Interviewer: What is the target, and where does the binder sit?

Designer: It is a DUF4304 domain-containing protein from Mesorhizobium. An 87-residue minibinder pairs its second strand with a strand near the target's C-terminus, while its loops reach a neighbouring, largely polar surface. All structures and outcomes here are computed predictions, untested by experiment.

Interviewer: The target sequence is MSGGEEAIVQALVETASHYGFRGVRAKNFYREWPETICVLNLQKSSWGPQFYINAAVWFARLGPERRPKEYNCHIRWRVNSQMEDEQSKAFEQALNLEHPLPDDQRLSLIKDGVDAYGFRLLSRCDSEEAALRVADECEPQVMVALAARSQEKAN

The starting binder is ELIKLRVTVPFNGIEYERSLYADPDRRDYVLDLGDGTLLALEIPDELLSSEAPGESFVFTNPIVLTGEDSDDDDVSMSDKPVIVTLI

The two are predicted to dock like this:
Amino acid sequence: MSGGEEAIVQALVETASHYGFRGVRAKNFYREWPETICVLNLQKSSWGPQFYINAAVWFARLGPERRPKEYNCHIRWRVNSQMEDEQSKAFEQALNLEHPLPDDQRLSLIKDGVDAYGFRLLSRCDSEEAALRVADECEPQVMVALAARSQEKAN
Amino acid sequence: ELIKLRVTVPFNGIEYERSLYADPDRRDYVLDLGDGTLLALEIPDELLSSEAPGESFVFTNPIVLTGEDSDDDDVSMSDKPVIVTLI
């Protein structure tokens, strides 16, 4: 693991701990509530040494999964999609290991971004209703399952 | 002035809804569905110029690009179409 990748992982681990999320192999960070499972995901690109950070919410009534994959979750957004243009570009560059950046700056940029637009938003998703309110605030860059907006039973 | 569209897209057996703000002079859009999957849409001029909320266009065979680092066992497009609706 390169020094730059270590800075990204460190940013996620430190911030996850602050918000009470439990990490799994430093790729997925989970926090469970009675109605929802909140996920922060570190995604590695196959096209180069770059990463993406995704936030997601699983609705427990819609399925029994206890460690849902981010791309199967019922509310999903890319963390930097919620940032102003300048911050979003800097965040994307910090996730690109080909972009020259001191490790401490990379760590700071990632930590600030995942704090505000990842874990903090996810920490509000402690019920289905609260998660849907967060999703409305993430418009237009949020994907919401149709089943999450209905009252239909999971079975 | 941007046009607000609602995109209904099947992904991994789940029907998702998201918003798309479209420039009336630009037809080509790429939506990131996650897990290395991109959806390419060419929105028809008729929809971009429409003044009728609820008007829609159905993509039966949209172009989908997948990356090598996706979890291929969990990634699929259902046989349901992608629907774009004017809001």

Binder Glu15 pairs backbones with target Leu146, Tyr21 rests on target Pro140, and Asp69 touches target Ser45 and Ser46. Should I worry about combining Glu15Asp, Tyr21Val and Asp69Glu?

Designer: No, predicted binding is about the same, so the start remains the working design. Asp15 keeps the backbone pairing, Val21 only grazes Pro140, and Glu69 moves to target Tyr52. Binder Val75 also meets target Tyr71, so small gains may offset small losses.

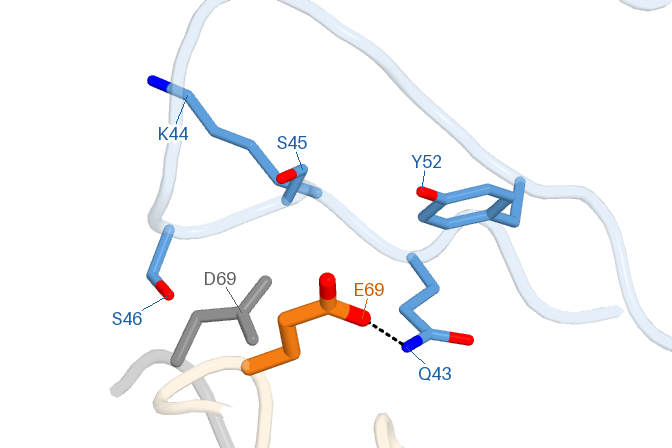
Asp69Glu near target Ser45, Ser46 and Tyr52, with the old side chain gray, the new one orange and target residues blue. Throughout, dashed lines are the polar contacts of just the one model drawn; the text goes by what most predictions agree on, which may be fewer bonds.

Interviewer: Binder Asp73 is in a loop, with no stable target contact. Should I prioritize Asp73Ser?

Designer: There is no particular reason to, as modelled binding hardly moves. Serine finds no steady partner either, which probably explains it.

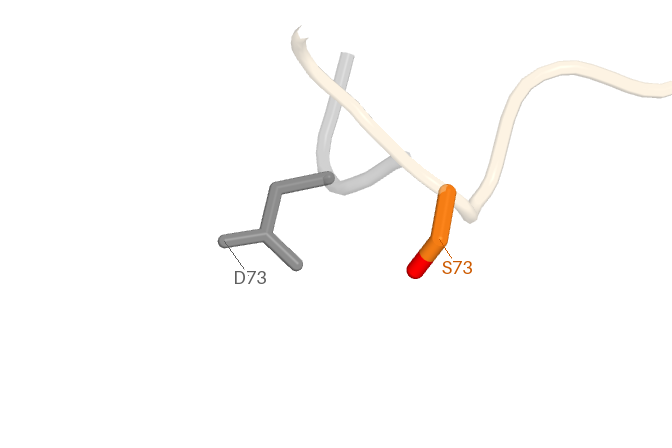
Asp73Ser, with the old binder laid onto the new pose and no target residue close enough to draw.

Interviewer: Phe11, in the binder's first strand, lies against target Arg76. True or false: Phe11Gln changes binding very little.

Designer: False; predicted binding deteriorates sharply. Gln11 has no lasting contact, the pose shifts, and binder Glu17 leaves target Leu146. An aromatic ring can lie against arginine's flat, charged end, and glutamine probably cannot replace that support.

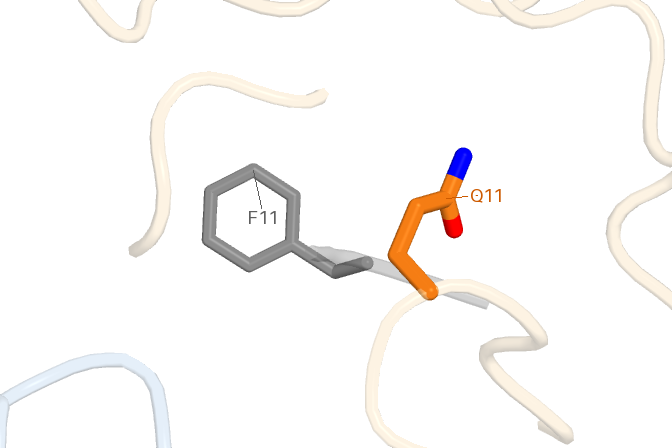
Phe11Gln, with the old binder laid onto the new pose and no target residue close enough to draw.

Interviewer: Binder Tyr16 hydrogen-bonds to the backbone of target Tyr71 and Cys73 and nestles against Arg76, Met143, Val144 and Ala145. Binder Ser19 touches target Glu139 and Pro140, and binder Leu33 meets Arg76 and Met143. Does combining Tyr16Asp, Ser19Val and Leu33Trp favour binding?

Designer: It strongly disfavours predicted binding. No reliable pose emerges, so the new contacts are unknown. Putting a short acid in tyrosine's well-packed place is a plausible cause, but the bulky tryptophan or lost serine hydroxyl could contribute.

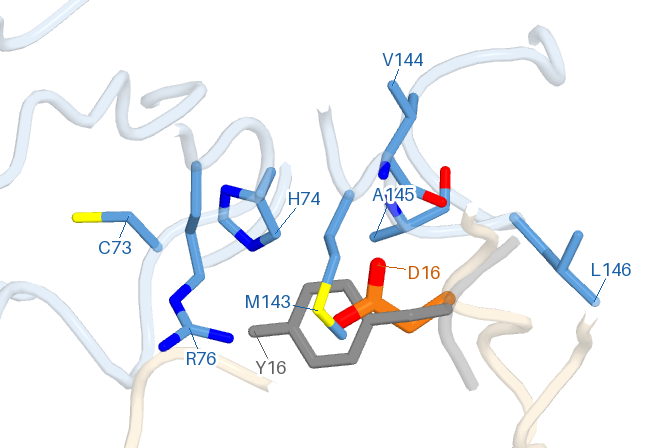
Tyr16Asp laid onto the earlier design's pose, near target Cys73, Arg76, Met143 and Ala145.

Interviewer: Binder Ser19 hydrogen-bonds to target Glu139, Gly67 grazes target Trp47, and Asp69 has a backbone hydrogen bond to target Ser46. Might Ser19Thr, Gly67Ser and Asp69Ser wreck binding?

Designer: No, they are predicted to leave it about level. Thr19 keeps target Pro140 but loses the Glu139 bond, and Ser69 only brushes Ser46. Ser67 gains packing and a backbone hydrogen bond with Trp47, perhaps compensating.

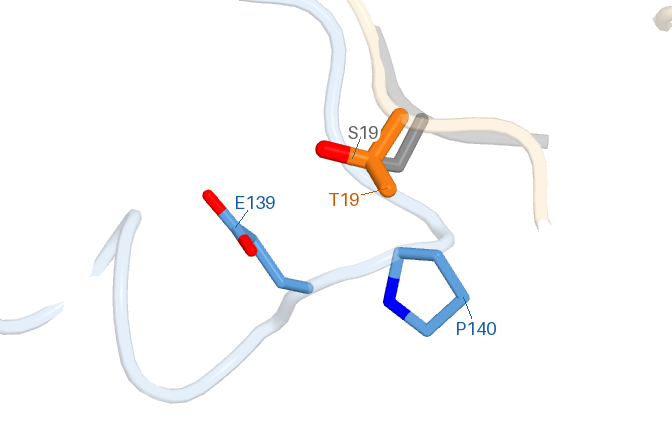
Ser19Thr beside target Glu139 and Pro140.

Interviewer: Arg18, on the binder's pairing strand, hydrogen-bonds to target Gln141 and lies against Met143. Is Arg18Tyr worth prioritizing?

Designer: No, expected binding falls. Tyr18 keeps both interactions, so the contacts don't explain the loss. Arginine's charge or flexibility may matter.

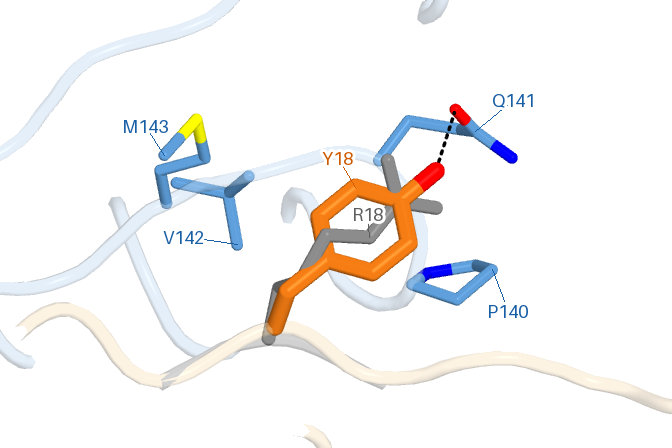
Arg18Tyr beside target Pro140, Gln141 and Met143.

Interviewer: Binder Thr8 just reaches target Leu146, Asp35 rests on target Tyr71, and Asp73 has no steady partner. True or false: Thr8Ile, Asp35Tyr and Asp73Ser together make little difference.

Designer: False; predicted binding improves, and this mutant becomes the working design. Ile8 packs against Leu146, a good hydrophobic match. Tyr35 reaches from its loop to hydrogen-bond with target Asn41 and Glu70 and lie against Gln43, Glu70 and Tyr71. Ser73 brushes Tyr71, and binder Asp69 and Ser70 gain backbone bonds with target Ser46. Since Asp73Ser alone is neutral, the other changes probably matter more, though their shares cannot be separated.

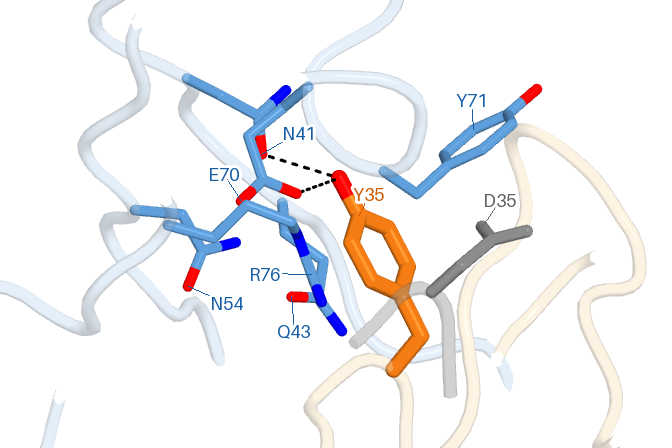
Asp35Tyr among target Asn41, Gln43, Glu70 and Tyr71.

Interviewer: Binder Glu15 pairs with target Leu146, Gly67 skims target Trp47, and Asp69 now pairs backbones with target Ser46. Do Glu15Arg, Gly67Asn and Asp69Thr favour or disfavour binding?

Designer: Neither, in the prediction, so they are not kept. Arg15 preserves the pairing despite the reversed charge, presumably because that bond uses the main chain. Asn67 and Thr69 touch the target only lightly.

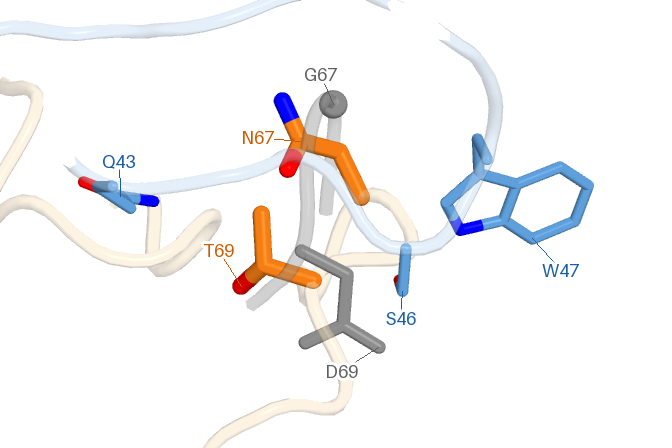
Asp69Thr and Gly67Asn near target Gln43, Ser46 and Trp47.

Interviewer: Leu86, in the binder's seventh strand, has no steady target contact. Should Leu86Arg worry me?

Designer: No, computed binding stays similar. Arg86 also lacks a partner, probably being too far from the interface. Binder Asp71 loses a backbone bond to target Ser46 at no evident cost.

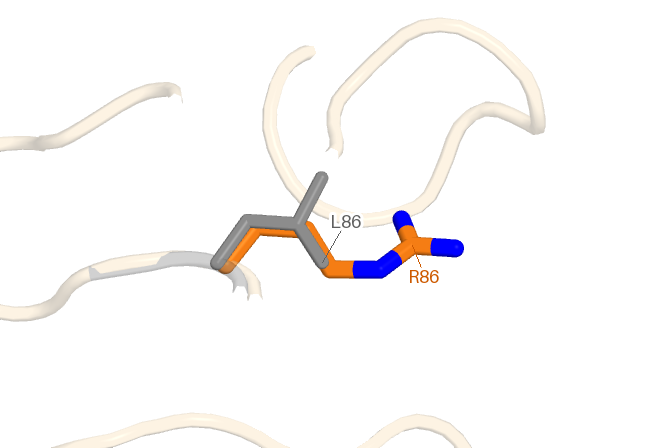
Leu86Arg, with no target residue close enough to draw.

Interviewer: Binder Glu17 pairs with target Val144 and forms a salt bridge with Arg149. Binder Arg18 bonds to target Pro140 and Gln141, and Tyr35 to target Asn41 and Glu70. Should I prioritize Glu17Lys with Arg18Trp and Tyr35Glu?

Designer: No, predicted binding drops. Lys17 keeps the pairing and bridges to target Glu139 instead, but Trp18 makes only glancing contacts and Glu35 retains just target Tyr71. Binder Phe11 also leaves target Arg76. The lost hydrogen bonds plausibly hurt, though no change is isolated.

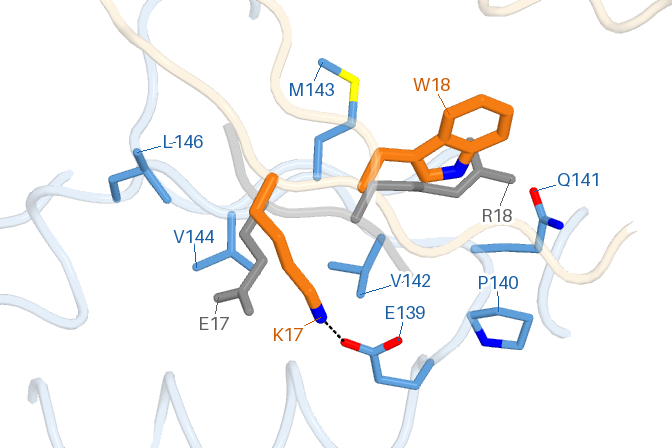
Glu17Lys and Arg18Trp near target Glu139, Gln141, Met143 and Val144.

Interviewer: Binder Phe11 sits on target Arg76, Asp69 touches target Ser46 and Trp47, and Asp72 forms a salt bridge with target Lys27. True or false: Phe11Arg, Asp69Asn and Asp72Leu scarcely affect binding.

Designer: False; modelled binding weakens. Arg11 reaches target Met143 but puts a positive charge beside Arg76. Asn69 only grazes target Gln43, Leu72 loses the salt bridge, and binder Leu33 loses its backbone bond to Arg76. Losing the ring may hurt, as with glutamine, but the loop changes could share the blame.

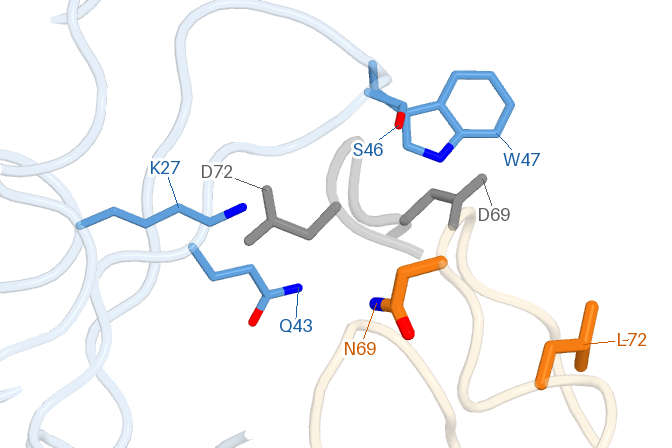
Asp69Asn and Asp72Leu near target Lys27, Gln43, Ser46 and Trp47.

Interviewer: Given those contacts of binder Asp69 with target Ser46 and Trp47, does Asp69Phe alone help or hinder?

Designer: It is predicted to do neither. Phe69 merely brushes Ser46, and neighbouring binder residues lose contacts with target Gln43 and Ser46. That suggests these particular loop contacts contribute little.

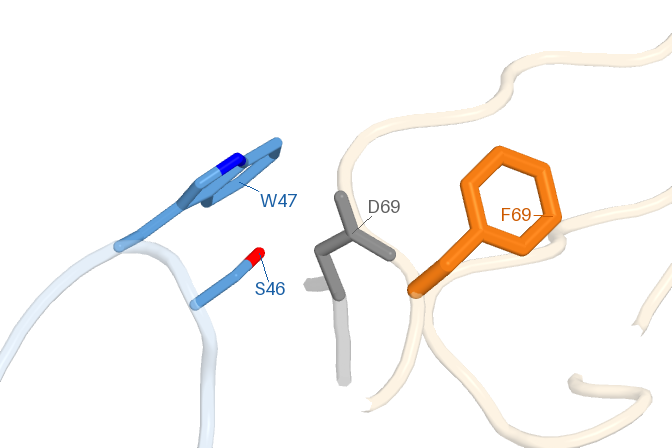
Asp69Phe beside target Ser46 and Trp47.

Interviewer: Binder Ser70 lies against target Gln43 and makes a backbone hydrogen bond to Ser46. Could Ser70Asp ruin binding?

Designer: No, expected binding is much the same, and the working design stands. Asp70 trades those contacts for a salt bridge with target Lys27, apparently an even exchange.

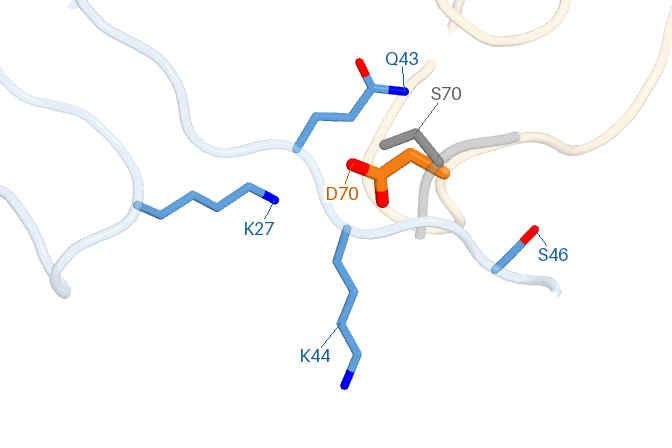
Ser70Asp near target Lys27, Gln43 and Ser46.

Interviewer: Binder Ile8 touches target Leu146, Arg18 bonds to target Pro140 and Gln141, and Tyr35 bonds to target Asn41 and Glu70. Does a mutant with Ile8Val, Arg18Asn and Tyr35Phe deserve priority?

Designer: No, predicted binding falls steeply. Val8 still meets Leu146, but the shorter Asn18 loses arginine's hydrogen bonds. Phe35 stays against target Gln43 and Tyr71 yet, lacking a hydroxyl, bonds to neither Asn41 nor Glu70. Either polar loss could be responsible, or both.

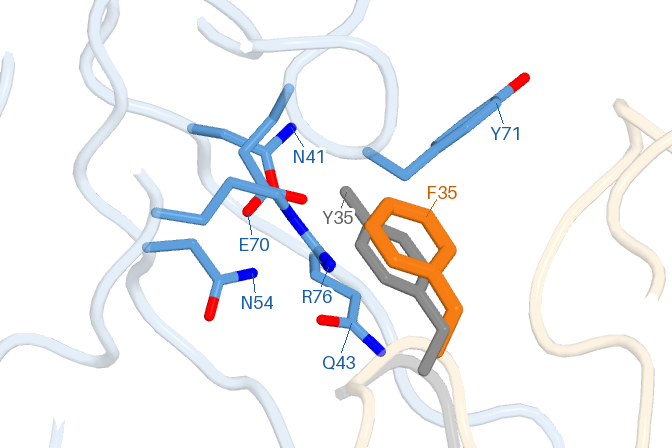
Tyr35Phe among target Asn41, Gln43, Glu70 and Tyr71.

Interviewer: Binder Ser76 is a loop residue without a steady target partner. True or false: Ser76Thr changes binding very little.

Designer: False; computed binding improves, making this the working design. Thr76 has no steady partner either, but the loop's contacts shift. Binder Glu68 gains a backbone bond to target Ser45, and binder Asp69 engages target Gln43 and Tyr52, while some earlier contacts with Ser46 and Gln43 disappear. Branched threonine may bias the loop's shape, though the contacts give no clear explanation.

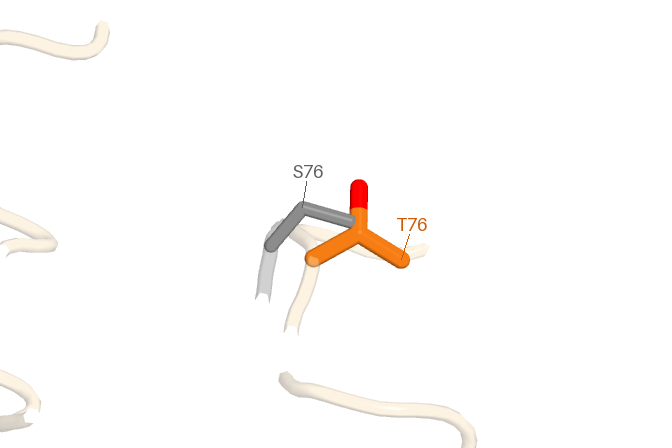
Ser76Thr, with no target residue close enough to draw.

Interviewer: Binder Glu15 pairs with target Leu146, Glu17 engages target Val144 and Arg149, and Arg18 holds target Pro140, Gln141 and Met143. How do Glu15Asp, Glu17Val and Arg18Glu bear on binding?

Designer: They heavily disfavour it in the prediction. The backbone pairing survives and Val17 meets Leu146, but the Arg149 salt bridge goes and Glu18 loses arginine's hydrogen bonds. Strand pairing alone seems insufficient.

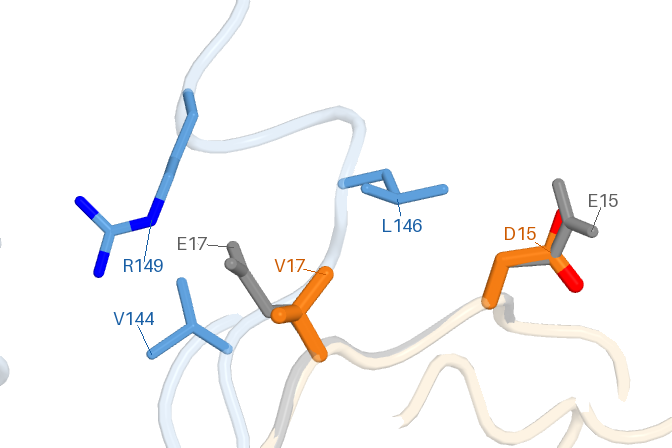
Glu17Val and Glu15Asp near target Val144, Leu146 and Arg149.

Interviewer: With binder Arg18 bonded to target Gln141 and the Pro140 backbone, should I worry about Arg18Val alone?

Designer: Yes, binding is predicted to worsen greatly. Val18 still touches target Met143 but makes neither bond, and binder Tyr35 loses its packing against target Glu70. Since tyrosine also falls short while reaching Gln141, this position probably benefits from arginine's combination of length, hydrogen-bond donors and charge.

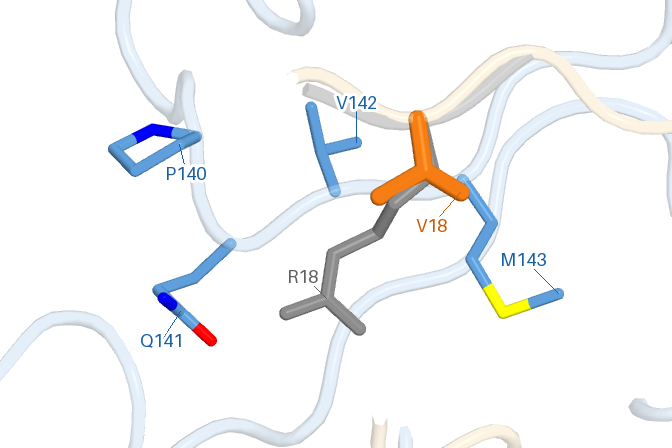
Arg18Val beside target Pro140, Gln141 and Met143.

Interviewer: Which design comes out best overall?

Designer: The one carrying Thr8Ile, Asp35Tyr, Asp73Ser and Ser76Thr. It is predicted to bind far better than the start, with a confidently modelled interface.

Its sequence is ELIKLRVIVPFNGIEYERSLYADPDRRDYVLDLGYGTLLALEIPDELLSSEAPGESFVFTNPIVLTGEDSDDSDVTMSDKPVIVTLI

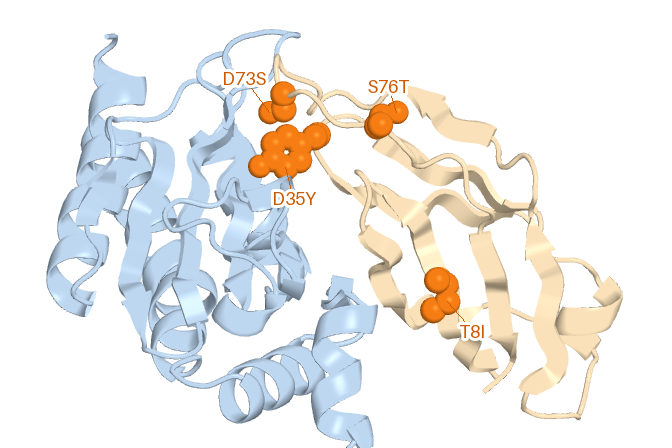
The whole final complex, with the target pale blue, the binder pale orange and side chains that differ from the start as orange spheres.

Interviewer: So what does this target want from a binder?

Designer: The predictions favour a strand whose positions 15 and 17 pair with target Leu146 and Val144, supported by specific side chains. The clearest cases are an aromatic ring at binder position 11 against target Arg76, and arginine at 18 reaching target Pro140 and Gln141. Combined changes also support keeping the well-packed Tyr16 and Leu33, a hydrophobic residue at 8 against Leu146, and tyrosine at 35, offering a ring to target Tyr71 and a hydroxyl to the polar residues nearby.

Binder positions 15, 67, 69, 70, 73 and 86 tolerate the substitutions seen in the neutral mutants, and threonine is favoured at 76, probably indirectly. The predictions argue against replacing Arg18, putting polar or charged residues in place of the rings at 11, 16 and 35, or relying on backbone pairing alone.